# Fitting a minibinder to a CYTH domain-containing protein

Our target was a CYTH domain-containing protein: MSHLNVEFKARCHNLGQIRDILTIAYNANFHGLDHQIDTYFKPPNGRLKLREGNVENNLIYYERENKQGPKQSLVTLFDTQSANVRDLKEILTKSIGVLAVVDKIREIYFVDNVKFHLDQVKSLGNFVEVEALDKKGDIGREFLIRQCADFLKEFQIQEKDLISISYSNMLLELSKK

Our starting point was a minibinder of 67 residues: SLEEELRRLWREYSEVSERIEELGYRDDPELNRRQREIVREYHRYRRRLAEELPGLSPIEIFRRVTR

The predicted pose of the binder on its target:
Amino acid sequence: MSHLNVEFKARCHNLGQIRDILTIAYNANFHGLDHQIDTYFKPPNGRLKLREGNVENNLIYYERENKQGPKQSLVTLFDTQSANVRDLKEILTKSIGVLAVVDKIREIYFVDNVKFHLDQVKSLGNFVEVEALDKKGDIGREFLIRQCADFLKEFQIQEKDLISISYSNMLLELSKK
Amino acid sequence: SLEEELRRLWREYSEVSERIEELGYRDDPELNRRQREIVREYHRYRRRLAEELPGLSPIEIFRRVTR
């Protein structure tokens, strides 16, 4: 069963304005404020990160499937709410190494099927992410695309602010200087 | 009018929200409660206005009352 997701990420010069639109215009559901430290490791296959947060805590593995329809991602989550994350982090750090650490403050909102992240990312600045989700398969791709386009317009996001790469990649690019 | 009430609630919301932002990550239960009350009242009046003017979306009403 496939889930349809349409999303965008953009630099944001005024998170307060977006927060006001979400809160007042849309009566968005505030899900939480999460200080997330994402440690990315260097596994031989796929991508592996440890998320240490006050809302989300997981060891996350994901990879792209080429032989099944090349753009699908397989995601495996291991709940790390247990107390001994320090030892896990040390084991992974020593055994496979750290690629990057992303330190961010994330506000999480929902308006129906649409998830919003208002992110303050250390060393990178502020960003908004919008993800239109079709978990039940009863919404459809064209509607999800329209939802994202509408929010892009309402948040007054310019094409020059759209971001196609991950925060970890942005940090790696920044360190090359 | 309903629009005048929405404009008043927007101003109150803005004042409370500014105070909350000044706290950063510190929690103030009374300010948070006040903000939620204002938002609840705003949407009560907004729904009544939408019944009178069924062609206006929530974002269009927001744009009218925040100008």

Let me walk you around the site. At its center lay a target helix carrying R19, D20, I21, T23, I24, A25 and Y26, followed by N27 in a loop. Nearby, the target's strands offered L33, I105 and E107, and another helix offered E154.

The binder met this surface with three helices. The first presented W10, Y13 and E21, with Y25 in the loop beyond it. The second presented V39, Y42 and H43, and the third I59 and F62.

Every structure and binding outcome here was computed, and none was tested by experiment. Each design was made from the running best and compared with it.

## Along the target's central helix

We began with V39I, and the modeled interface was plausibly less stable. Binder V39 had rested against target T23. Isoleucine added just one carbon, yet the variant could not be placed reliably on the target. Perhaps space was tight, though we had no dependable structure to confirm that. Valine stayed.

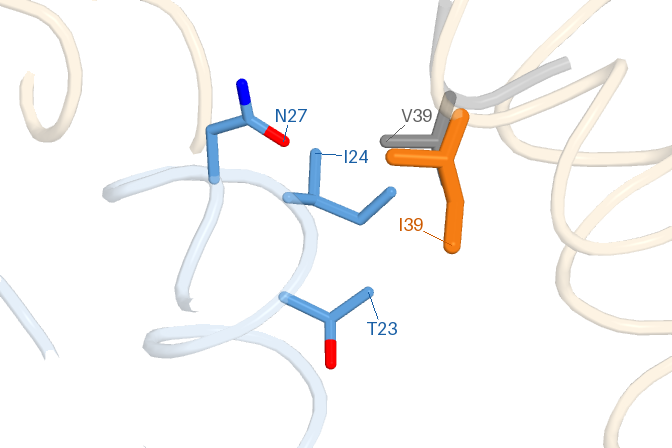
V39I beside target T23, I24 and N27, with the old side chain in gray, the new one in orange and target residues in blue. Here and below, any dashes link polar atoms that lie close in one sampled model; the text counts only contacts that most of the models share.

Next came E21F, and the predicted verdict was a loss. Binder E21 had formed a salt bridge with target R19, which an uncharged ring could not reproduce, and the variant's position became uncertain. In this starting sequence, the ring apparently did not make up for the charge pair. We set it aside.

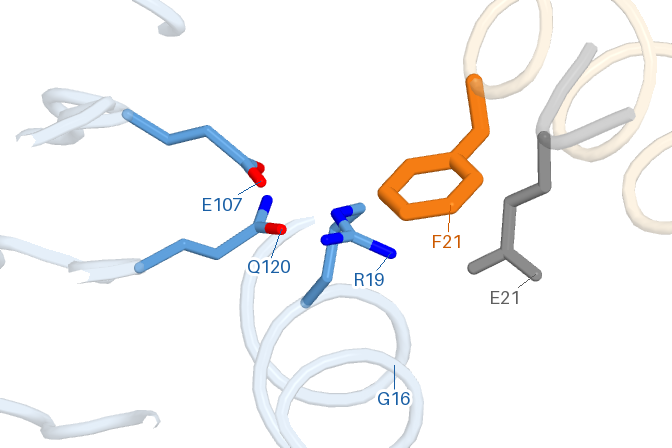
E21F with target G16, R19, E107 and Q120.

The consequence of Y13F was greatly weakened predicted binding. Binder Y13 had lain against target T23 and I24 while hydrogen-bonding to D20. The replacement removed only the hydroxyl, and no trustworthy arrangement of the complex emerged. I took that to suggest that the bond to the target's carboxylate helped hold the binder in register.

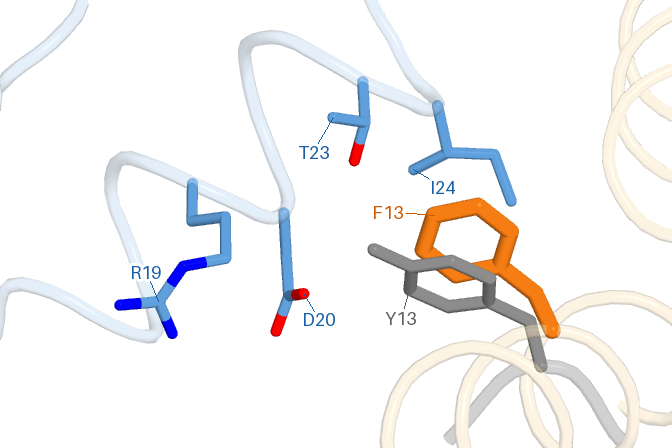
Y13F with target R19, D20, T23 and I24.

The next design combined Y42H and F62Y. Between it and the running best, still our starting sequence, the better predicted binder was the running best. Binder Y42 had touched target I24, and binder F62 had nestled among target D20, I21, I24 and A25. Both replacements brought more polarity around a greasy side chain, which may have been costly. But the variant had no clear placement, and neither replacement could be blamed individually.

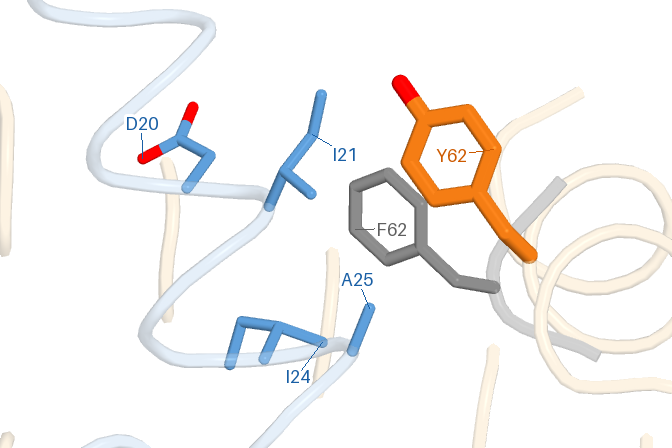
F62Y, with the variant laid onto the earlier design's pose, near target D20, I21, I24 and A25.

## The target's exposed backbone and the binder's third helix

With H43Q, the prediction was that the binder might well hold the target more avidly. Binder H43 had hydrogen-bonded to the backbone of target I24 and leaned on I24 and N27. Glutamine kept the bond and the N27 contact while giving up the packing against I24. Elsewhere, binder I59 picked up target I21. A flexible amide may have reached that backbone more comfortably than a rigid ring. We carried H43Q forward.

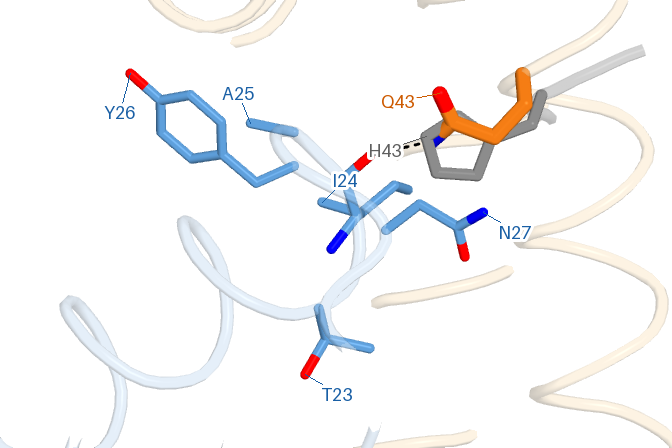
H43Q with target T23, I24, A25, Y26 and N27.

After R63Q, the computed interface was plausibly less stable. In the running best, binder R63 had donated a hydrogen bond to the backbone of target E154 and lain alongside Q156. Glutamine made no lasting contact. It could donate hydrogen bonds too, so the likely difference was arginine's reach or its charge. Arginine stayed.

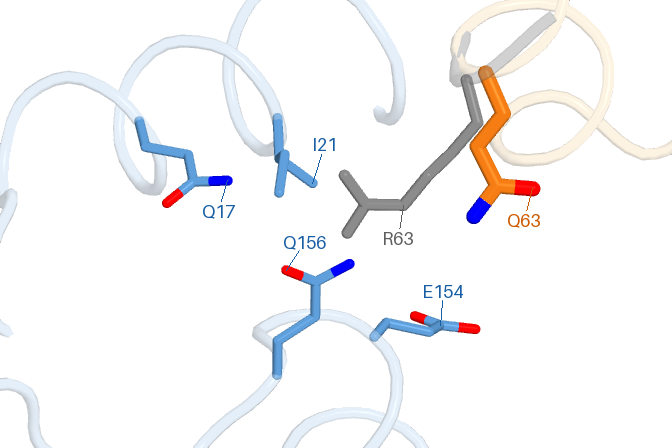
R63Q with target Q17, I21, E154 and Q156.

Then we came to F62M, where the predicted verdict was a large loss. Methionine touched the same target residues as phenylalanine, namely D20, I21, I24 and A25, and binder P58 even gained a contact with target A25. So the contacts alone did not explain the result. Possibly a broad, rigid ring filled that space better than a flexible chain. We kept the ring.

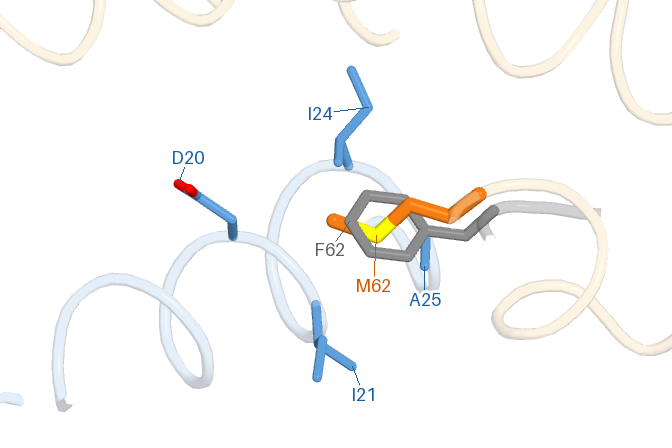
F62M with target D20, I21, I24 and A25.

## The target's strands and the end of its helix

W10F, Y25F and R46Q arrived together, and their consequence was stronger predicted binding. At binder position 10, phenylalanine covered target D20 and I24, as tryptophan had. In the loop, binder Y25 had touched the strands at the outset but had no stable partner in the running best. F25, lacking the hydroxyl, settled against target R19, F30, L33 and E107, a partly hydrophobic patch. And where binder R46 had only grazed target A25, Q46 hydrogen-bonded to its backbone.

Other contacts appeared too. Binder Q43 gained a bond to that same backbone, binder V39 reached target I24, and binder P58 met target A25. No single replacement could claim the credit, and all three entered the running best.

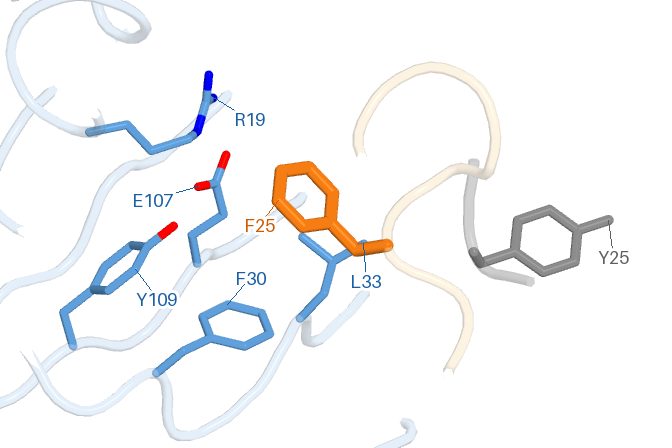
Y25F, with the old binder laid onto the new pose, near target R19, F30, L33, E107 and Y109.

Q43H then restored the original histidine. Of the two designs, the running best was by far the better predicted binder. Binder Q43 had bonded to the backbone of both target I24 and A25, whereas histidine bonded only to I24. Binder Q46 lost its bond to target A25 as well, and packing disappeared between binder Y13 and target D20, and between binder V39 and target I24. Glutamine thus seemed to support a whole network, and it stayed.

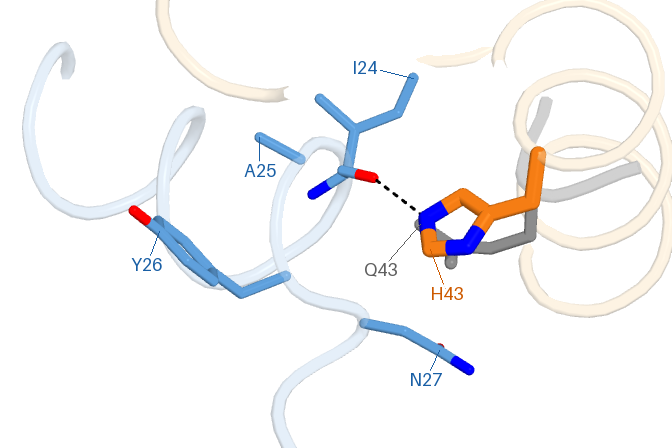
Q43H with target I24, A25, Y26 and N27.

With E21W, F25R and P58Y, the binder was expected to hold the target about as before. Binder W21 gave up the salt bridge but lay against target R19, F30 and E107, much of the patch that binder F25 had covered. Binder R25 found no regular partner, and Y58 only brushed target A25, where proline had contacted both A25 and Y26. Meanwhile, binder R26 reached target L33, and binder R63 hydrogen-bonded to target Q156. Gains and losses may have canceled, and the running best was unchanged.

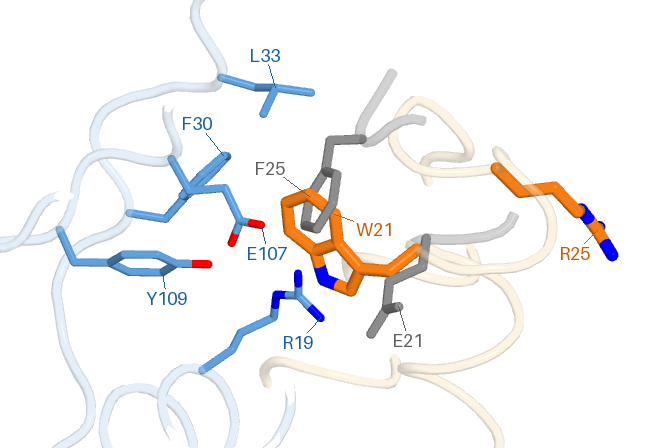
E21W and F25R with target R19, F30, L33, E107 and Y109.

## The binder's second helix and its flanks

After Y42V, the modeled interface was plausibly far less stable. Binder Y42 had lain against target I24, and with valine the complex had no well-defined arrangement. A short, branched side chain probably could not cover that isoleucine as the ring had, and valine's modest liking for helices may have added to the cost. Tyrosine stayed.

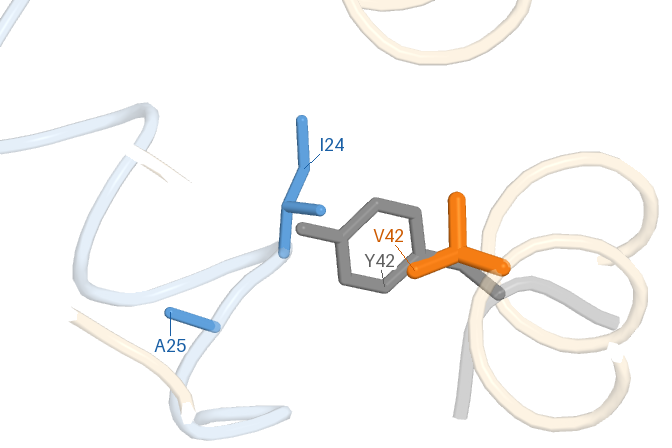
Y42V with target I24 and A25.

For Q46E, the predicted verdict was a large loss. Binder Q46 had hydrogen-bonded to the backbone of target A25, while glutamate held on to nothing consistently. Think about the chemistry: an amide could donate to a backbone carbonyl, but a carboxylate of nearly the same shape could not. The binder also shifted, separating its F10 from target I24 and its F25 from target R19, and breaking the bond from its Q43 to target A25. We kept glutamine.

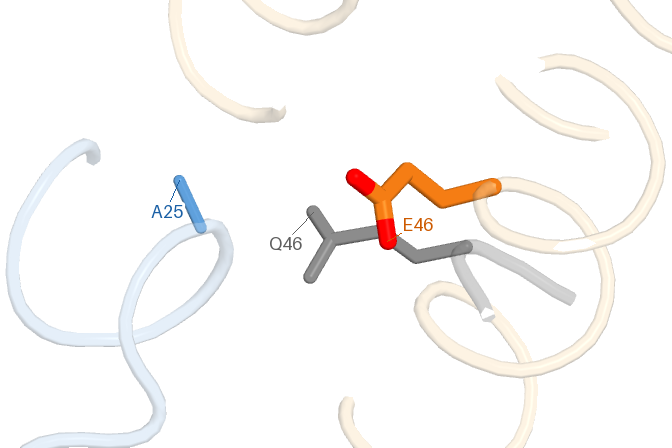
Q46E beside target A25.

The next design brought V39P, Y42D and P58E, and the consequence was much weaker predicted binding. Binder V39 had contacted target I24 and N27, binder Y42 target I24, and binder P58 target A25 and Y26. No credible placement was found for the variant. Proline may have disrupted the second helix, and aspartate may have put a charge against a hydrophobic surface, but the effects could not be separated. None of the three was retained.

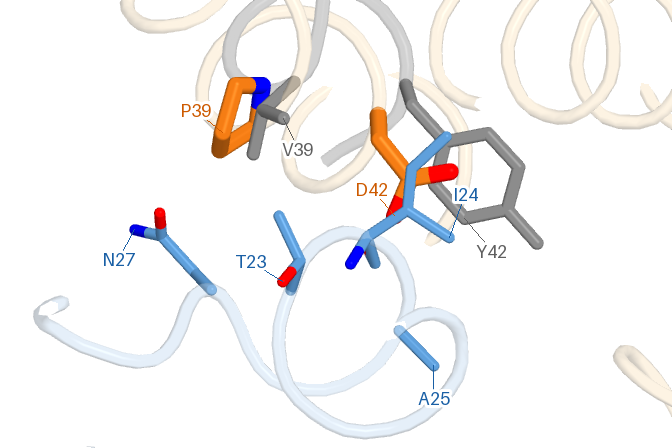
V39P and Y42D, with the variant laid onto the earlier design's pose, near target T23, I24, A25 and N27.

Between the running best and a design with F25P, Q43H and Q46R, the prediction strongly favored the running best. The replacements removed the binder's loop ring from the target's strands, along with both amides that had bonded to the backbone around target A25. Where the variant sat was unresolved. Q43H had been very costly alone, so it might have sufficed, and the share of the other two remained unknown.

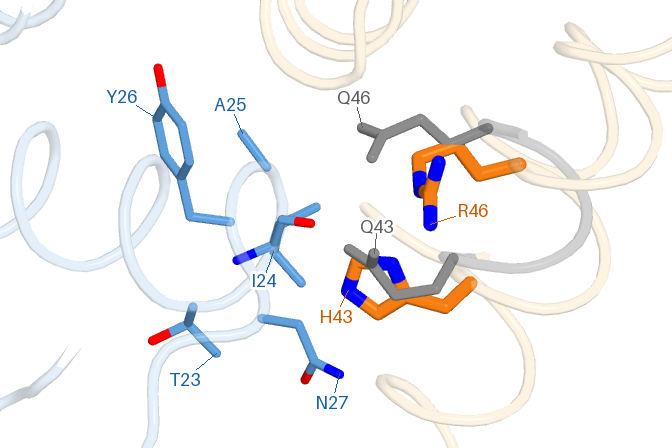
Q43H and Q46R with target T23, I24, A25, Y26 and N27.

With E21F and P58K, the modeling suggested that the binder might well bind more avidly. Binder F21 lost the salt bridge but still rested on target R19, plausibly because an aromatic face could pair with arginine's flat, charged end. Binder K58 kept proline's contact with target Y26, though not with A25. Binder F25 left target R19 and E107 and gained D34, H35 and I105 on the strands.

Remember that E21F alone had been a predicted loss in the starting sequence. The difference could have come from P58K, from the replacements adopted in between, or from both. This pair was carried forward.

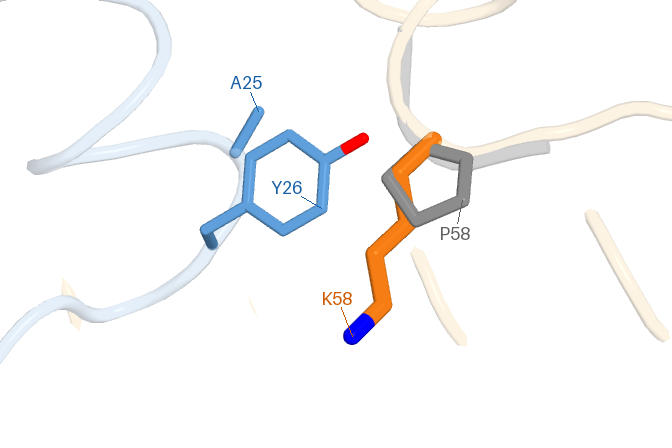
P58K beside target A25 and Y26.

## The whole interface

That design was the overall best, with predicted binding far better than at the start. It carried W10F, E21F, Y25F, H43Q, R46Q and P58K.

Its sequence was: SLEEELRRLFREYSEVSERIFELGFRDDPELNRRQREIVREYQRYQRRLAEELPGLSKIEIFRRVTR

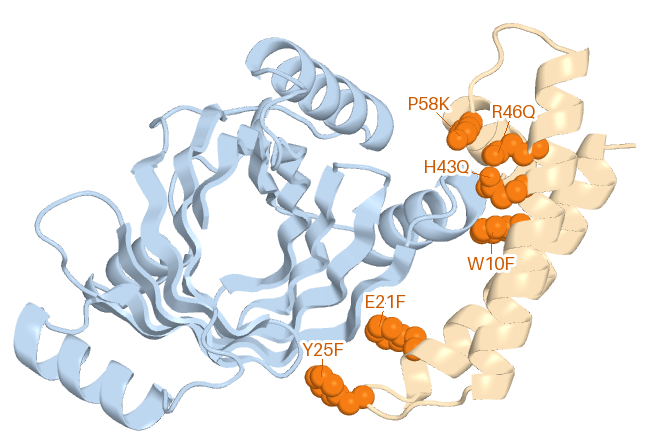
The whole final complex, with the target in pale blue, the binder in pale orange and the side chains that differ from the start as orange spheres.

So what did this target want? The predictions favored a largely aromatic cradle around target I24, built from binder F10, Y13, V39, Y42 and F62. They preferred a hydroxyl-bearing ring at binder position 13 for target D20, a compact valine at 39, and large rings at 42 and 62.

They also favored hydrogen-bond donors facing the target's backbone: glutamines at binder positions 43 and 46 for target I24 and A25, and a long arginine at binder position 63 for target E154. At the edges, the best design had phenylalanines at binder positions 21 and 25, facing target R19 and the strands, and binder K58 beside target Y26. Those choices, like binder F10, were supported only in combination.

The things to avoid, by these predictions, were removing the hydroxyl at binder position 13, enlarging 39 to isoleucine, trading the rings at 42 or 62 for valine or methionine respectively, and putting histidine at 43 or a negative charge at 46.